Redesigning a minibinder for RNA pyrophosphohydrolase

The target, an RNA pyrophosphohydrolase from Pseudomonadota: MRTRPAARILVLNPEDRILLFRYTFNDGPLAGQDYWATPGGGVEKDESFEQAAQRELLEETGLVHDIGREIGQHAPVFQIPSGEFVKADERYFMIRTPSNTICQDRLSSLEKIYLNQHHWWSQAELLSTTETIFPEKLMELLEPFLEA

The starting binder, 70 residues long: MRSELERQLALLQAQYFQFLKEYERLLESEDSGGSSSSSIIEEYEELKEEFEEAIAELIERIREERRRER

In silico complex, binder last:
Amino acid sequence: MRTRPAARILVLNPEDRILLFRYTFNDGPLAGQDYWATPGGGVEKDESFEQAAQRELLEETGLVHDIGREIGQHAPVFQIPSGEFVKADERYFMIRTPSNTICQDRLSSLEKIYLNQHHWWSQAELLSTTETIFPEKLMELLEPFLEA
Amino acid sequence: MRSELERQLALLQAQYFQFLKEYERLLESEDSGGSSSSSIIEEYEELKEEFEEAIAELIERIREERRRER
């Protein structure tokens, strides 16, 4: 089984809304299969999960922040046509930012094409939405931090 | 409400996009990856094709499932 490590960041504003990015696909077999996801991405060679989280946060939001300790893990397994199983080893971190201001000047070329919207989601919105959101168990990851 | 096939497709789409970002970053850091072949670039290209094939198959299966429901 092949493992693909990634770091994701739950970014909360003062109103306890969470930042999600919308990815849209206008062409090819993915057209019309949009989803929302937390900021984040793959862990690079010689990089820790914490280093990846900090780098992806800067690249996708412009925020520079202490990343803290890992707060959760989500590791779905899927099978590819060769029959091989792939584990997406995703580790989650959480930060709080004082405002909704983000800067996306450092997006990659692919992100500039496919990442086209962001939104600060409330808990009510997350519970009622029919849109696809990753991670699937986002509310479980959030609940310990929203009760304070 | 989403069927199990739709859930699998969504997961695969998210993983495919993360893979494409990883592959783009690899290409940028290597500049060329070698003139004849690079085993890591070949591995990425093979996995890219597998992702795309899996996604296409799920989309077709979902279309078939919807036709049978009607």
């Amino acid at each position: 089984m092949r493992t693909r490590p990634a770091a994701r960041i739950l970014v909360l504003n003062p109103e306890d809304r969470i930042l999600l990015f919308r990815y849209t696909f206008n062409d090819g077999p993915l057209a019309g299969q949009d989803y929302w996801a937390t900021p984040g991405g793959g862990v690079e060679k010689d990089e820790s999960f914490e280093q990846a989280a900090q780098r992806e946060l800067l690249e996708e939001t412009g925020l520079v922040h202490d990343i803290g300790r890992e707060i959760g893990q989500h590791a779905p397994v899927f099978q590819i046509p060769s029959g091989e199983f792939v584990k997406a080893d995703e580790r989650y971190f959480m930060i709080r930012t004082p405002s909704n201001t983000i800067c996306q000047d450092r997006l990659s070329s692919l992100e500039k094409i496919y990442l086209n919207q962001h939104h600060w989601w409330s808990q009510a919105e997350l519970l009622s939405t029919t849109e696809t959101i990753f991670p699937e168990k986002l509310m479980e990851l959030l609940e310990p931090f929203l009760e304070a | 409400m989403r069927s199990e096939l739709e859930r699998q497709l969504a997961l695969l789409q998210a993983q495919y996009f993360q893979f494409l970002k990883e592959y783009e970053r690899l290409l940028e850091s290597e500049d060329s990856g070698g003139s004849s072949s690079s085993s890591i670039i070949e591995e990425y290209e093979e996995l890219k094709e597998e992702f795309e094939e899996a996604i296409a198959e799920l989309i077709e299966r979902i279309r078939e499932e919807r036709r049978r429901e009607r």

The binder's first helix lay across the target's strands, meeting hydrophobic residues such as Y23, F25 and F78 and charged ones such as R4, R8 and E60. Its second helix reached the target's I80, P81 and S82. Every structure and outcome here was computed, not measured. Each candidate was made from, and compared with, the best design so far, called the template.

1. L12V+F51L gave a better predicted binder and became the template. These residues, one on each helix, still packed against the target's F78 despite being smaller. Binder Q13 and I55 gained contacts with target P29, so the trimming may have let the helices settle differently, though neither substitution was tested alone.

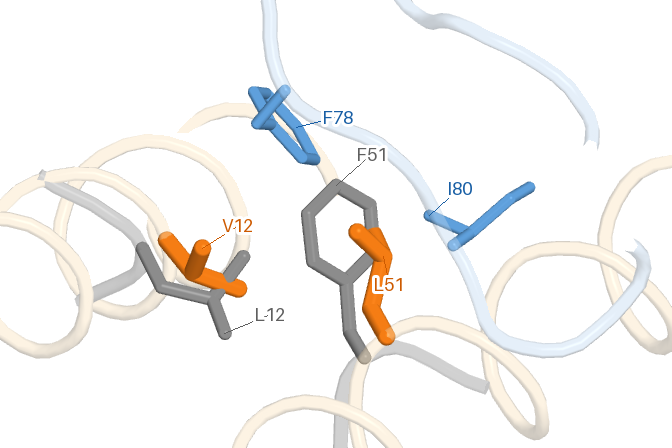
F51L and L12V near target F78 and I80, with old side chains gray, new ones orange and target residues blue. Dashes in these pictures mark polar contacts in a single prediction; the description keeps to bonds found in a majority of the models.

2. L11F+L20F+K21E scored far below the template. Both new phenylalanines on the first helix added packing, F11 against target F134 and F20 against target L110. But binder K21 had formed salt bridges with the target's E60 and E111, and glutamate put a negative charge beside them. That repulsion was the likeliest cause.

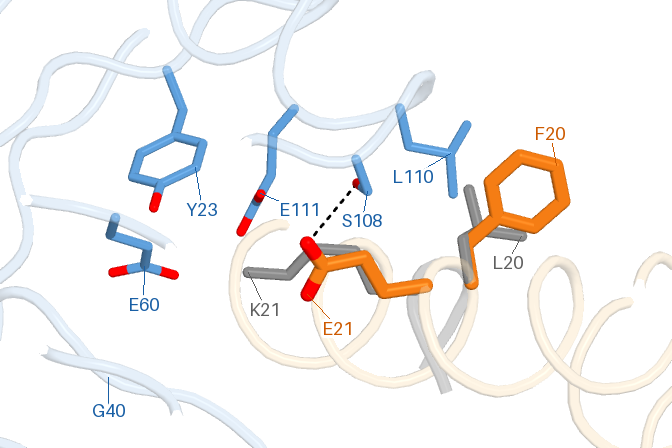
K21E and L20F near target E60, L110 and E111.

3. R2F+L47E+E50M made a poorer predicted binder. On the second helix, E47 gained a salt bridge to target R4, but M50 gave up glutamate's hydrogen bonds to target S82. Near the binder's N-terminus, F2 replaced a hydrogen bond to target T132 with packing. The lost polar contacts may have outweighed the gains.

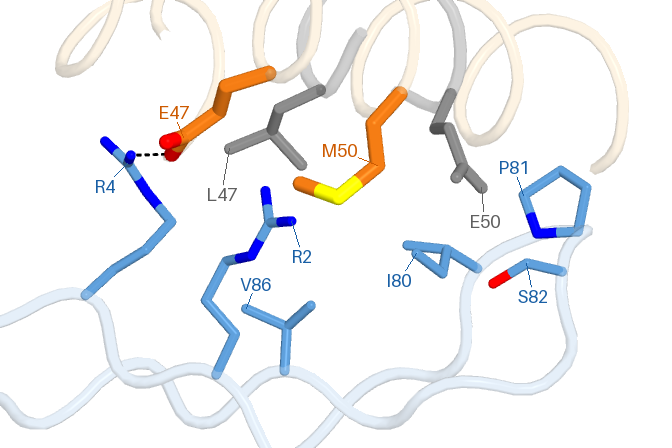
E50M and L47E near target R4, I80 and S82.

4. With Y16L+F17Y+L51V, the candidate scored far below the template. No reliable pose emerged, so its contacts could not be read. Previously, binder Y16 had covered target P29 and L30, F17 had filled a hydrophobic pocket lined by target Y23, F25, L30, L110 and Y114, and L51 had met target F78.

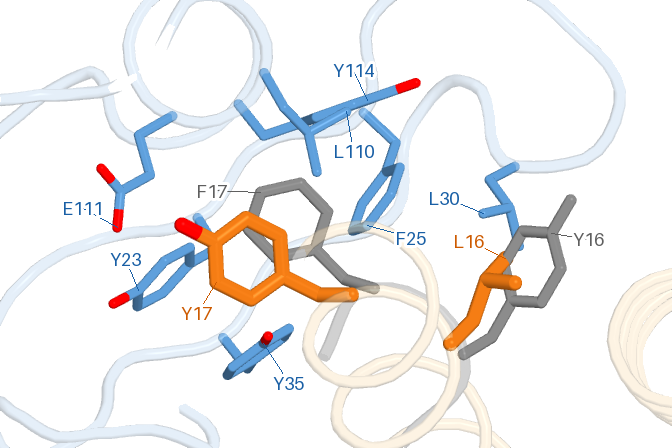
F17Y and Y16L near target Y23, F25, L30 and Y114.

5. R7K+F19Y was a poorer predicted binder. Both first-helix substitutions were conservative, yet K7 lost arginine's salt bridge to target E136, and Y19 only grazed target R4, where phenylalanine had packed. Lysine's shorter reach may explain why keeping the charge was not enough.

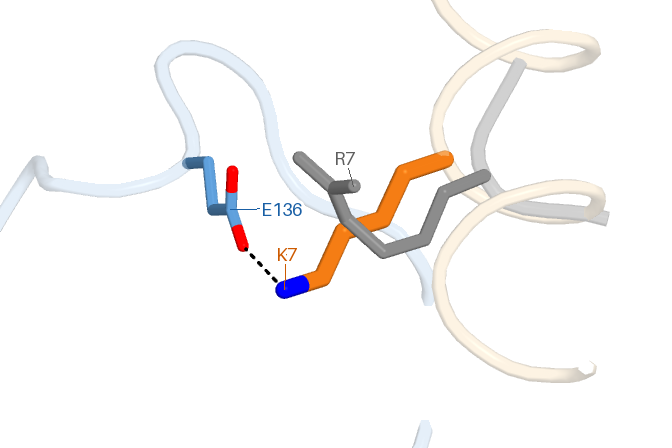
R7K beside target E136.

6. R2P+Q13N+E50R scored far below the template. Binder P2 and R50 made no stable contact, giving up hydrogen bonds to target T132 and S82. The shorter N13 still touched target L30 but lost its bonds to target Q33 and the P29 backbone. Losing polar anchors in such separate places probably added up.

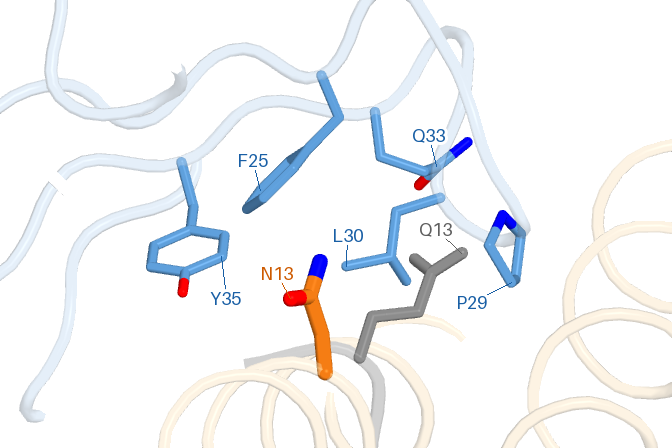
Q13N near target P29, L30 and Q33.

7. R7Y+K21S+E22T yielded a poorer predicted binder. Binder Y7 hydrogen-bonded to target E136 but could not pair charges with it. Further along the helix, the short, neutral S21 and T22 lost the salt bridges to target E60 and E111, and to target R4, respectively. Neutral polar groups seemed weak replacements for complementary charges.

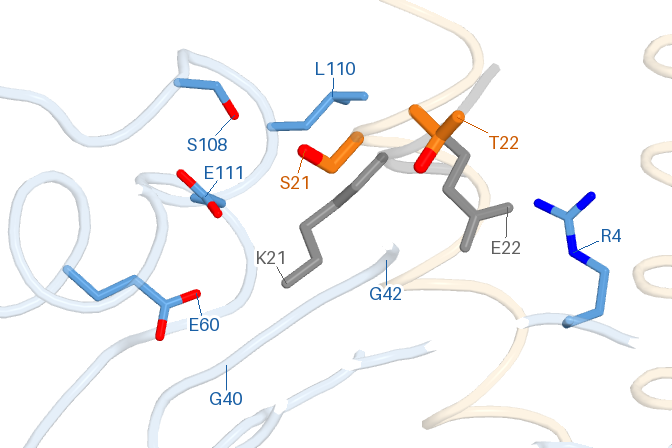
K21S and E22T near target R4, E60 and E111.

8. A10V+E53M scored about level with the template, which was retained. Binder V10 packed on target F134 as alanine had, and M53, on the second helix, rested on target P81 as glutamate had. The added hydrophobicity found no new partner.

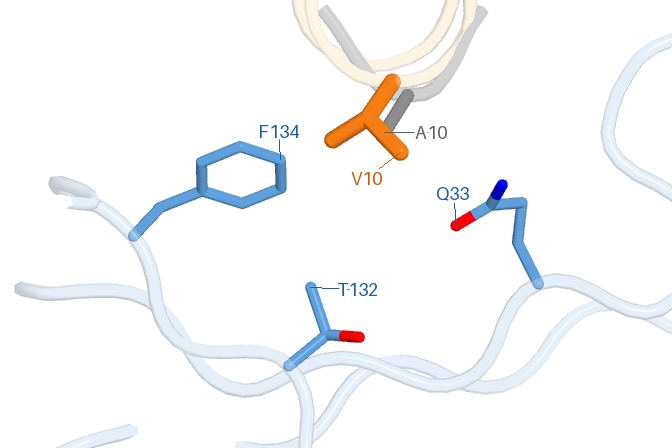
A10V near target Q33, T132 and F134.

9. A14Y alone scored above the template and replaced it. This first-helix alanine had touched the target's Y35 and F134. Tyrosine kept that packing and extended to hydrogen-bond with target R8 and E90. It apparently filled spare room, with a ring suited to the aromatic neighbors and a hydroxyl suited to the charged ones.

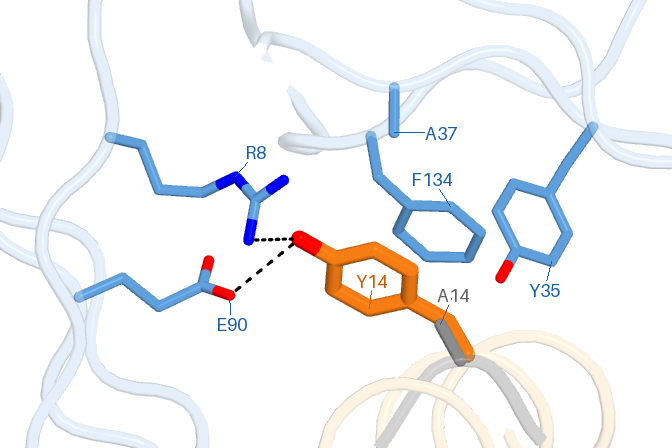
A14Y among target R8, Y35, E90 and F134.

10. R7M produced a poorer predicted binder. Arginine had both packed against target E136 and formed a salt bridge with it, while uncharged methionine hardly reached it. Binder Q15 and Q18 also lost hydrogen bonds. This lone substitution supported a real role for arginine at position 7.

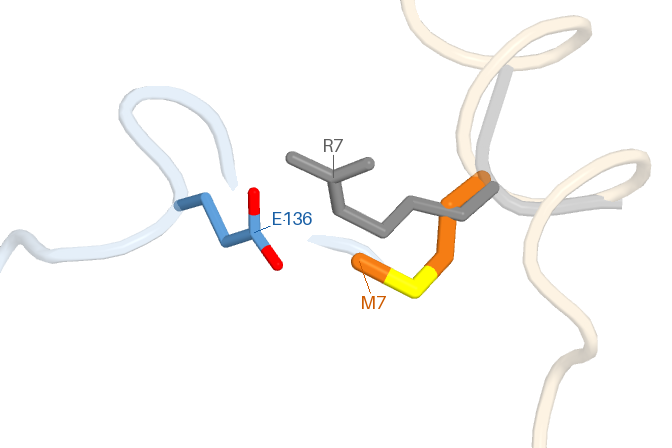
R7M beside target E136.

11. F17L+K21E scored far below the template. Binder L17 still touched target Y23 and F25 but no longer reached L30, L110 or Y114 in the same pocket. Binder E21 again faced the like charges of target E60 and E111. Underfilling and repulsion could both have contributed.

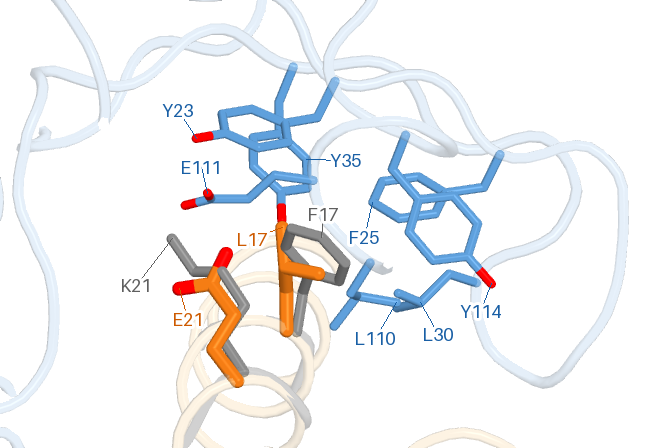
F17L and K21E near target Y23, F25, L110 and E111.

12. S29K left predicted binding about the same and was not kept. Serine, late in the first helix, had made no lasting contact, whereas lysine formed a salt bridge with target E44. Such a pair at the interface's edge may gain little over contact with water.

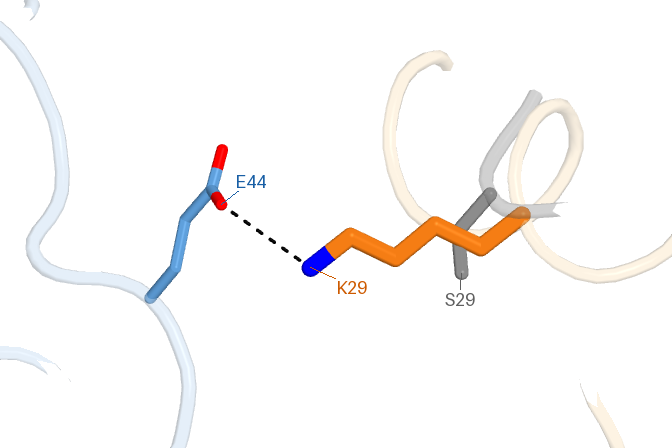
S29K beside target E44.

13. The E43D candidate scored roughly even with the template, which stayed. Both acids only brushed the target's R2 from the second helix, so shortening the side chain had little to disturb.

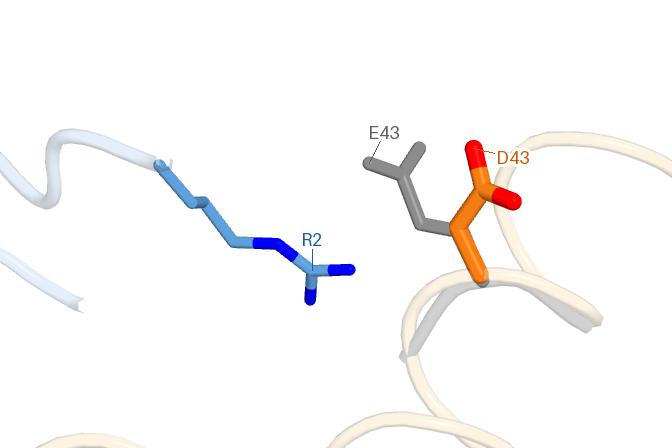
E43D beside target R2.

14. L11F+Q13R+S29K was a better predicted binder and became the template. Binder L11 had packed on target P76, and phenylalanine extended this to target F78 and F134. Binder R13 kept glutamine's contacts and added a hydrogen bond to the backbone of target A31. Binder K29 barely met target E44 and had made no difference alone, so the gain probably came from F11, R13 or both. That also cast more suspicion on K21E in candidate 2.

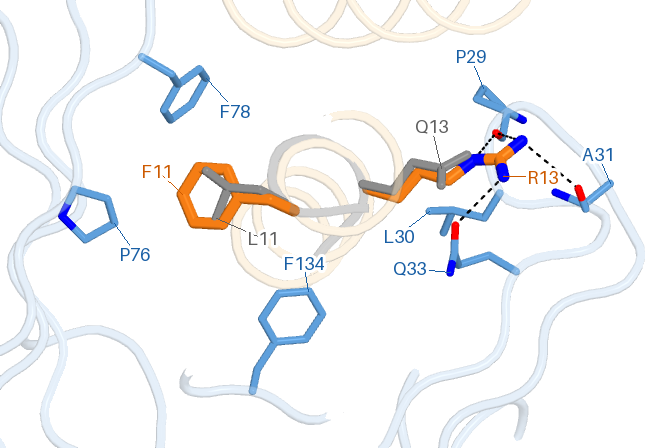
Q13R and L11F near target P29, A31, P76, F78 and F134.

15. D31G+S38D+K48A scored below the template. None of these binder positions held a stable target contact before or after, so direct contacts did not explain the result. Glycine late in the first helix might have loosened the fold.

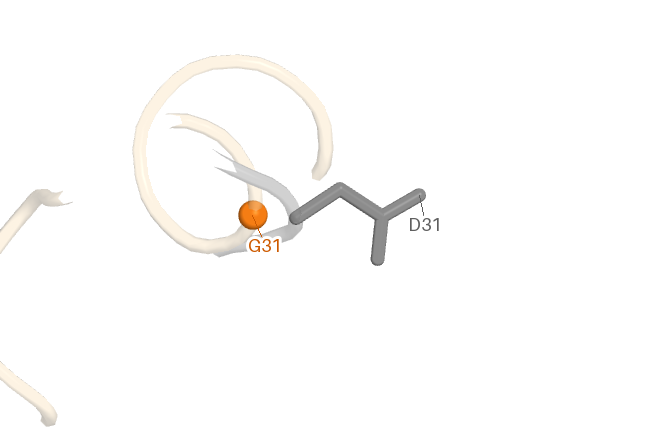
D31G, with no target residue close enough to draw.

16. F17S+E57Y made a far poorer predicted binder. Binder S17 hydrogen-bonded to target Y35 and still touched F25, but left most of the hydrophobic pocket empty. On the second helix, position 57 merely lost a faint contact with target P81, which made removal of the F17 ring the more plausible cause.

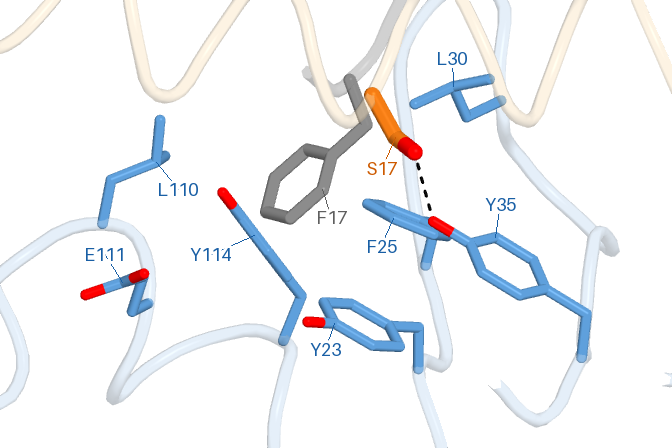
F17S near target Y23, F25, Y35 and Y114.

17. Q18E+E28K scored about the same as the template and was set aside. On the first helix, E18 turned a glancing contact with target R8 into a salt bridge, while position 28 still only skimmed target S109. Binder K21 now lay near target R8 too, and that like charge may have offset the gain.

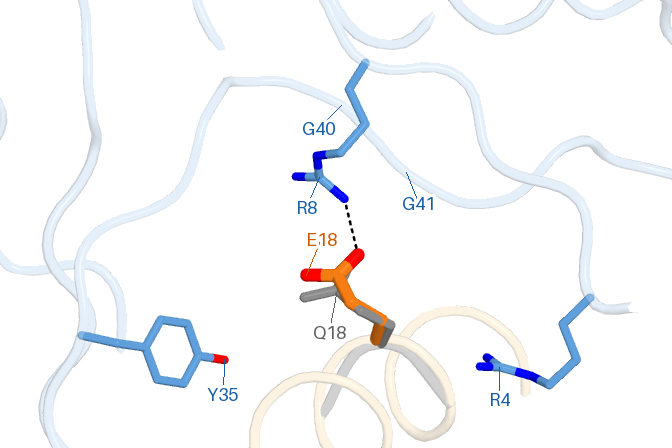
Q18E near target R4, R8 and Y35.

18. R13I+E22D+A56E scored below the template. Binder I13 packed on target L30, Q33 and Y35 but could not replace arginine's hydrogen bonds to target P29, A31 and Q33, a likely cost. Binder D22 kept the salt bridge to target R4, although K21 lost its own to target E60. Position 56 stayed clear of the target.

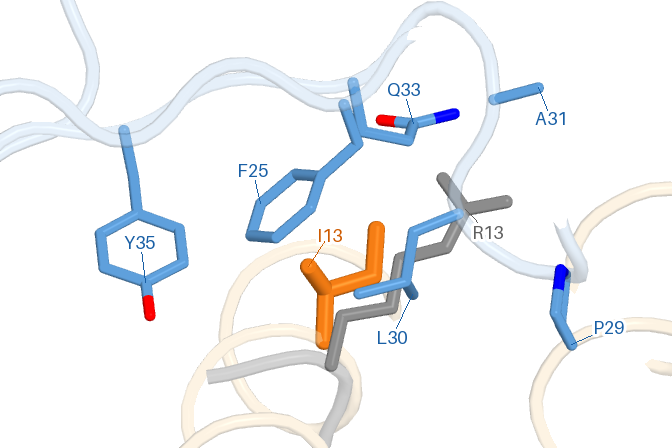
R13I near target P29, L30, A31 and Q33.

The best design was candidate 14, a far better predicted binder than the start. It carried L11F+L12V+Q13R+A14Y+S29K+F51L: MRSELERQLAFVRYQYFQFLKEYERLLEKEDSGGSSSSSIIEEYEELKEELEEAIAELIERIREERRRER

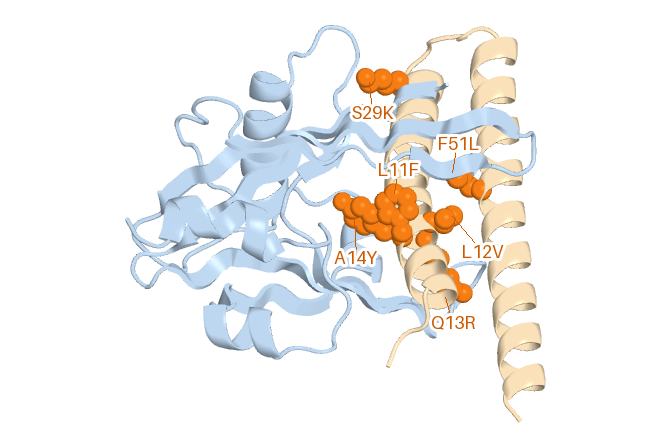
The final complex, with the target pale blue, the binder pale orange and side chains that differ from the start as orange spheres.

For this target, the predictions favor an aromatic face on the binder's first helix: F17 in the pocket around target Y23 and F25, Y14 reaching target R8 and E90, and probably F11 against target P76, F78 and F134. Smaller aliphatic residues suffice at binder positions 12 and 51.

Around that face, they favor matched polar partners: binder R7 for target E136, a long hydrogen-bond donor such as R13 for the target's P29 to Q33 stretch, K21 for target E60 and E111, an acid at 22 for target R4, and E50 for target S82.

They argue against an acid at binder position 21, a smaller side chain at 17, and trading hydrogen bonds at 13 or 50 for hydrophobic packing, while new salt bridges at 18 and 29 brought no clear predicted benefit. The evidence is firmest for Y14 and R7, whose positions were tested alone; most other preferences are inferred from combined substitutions.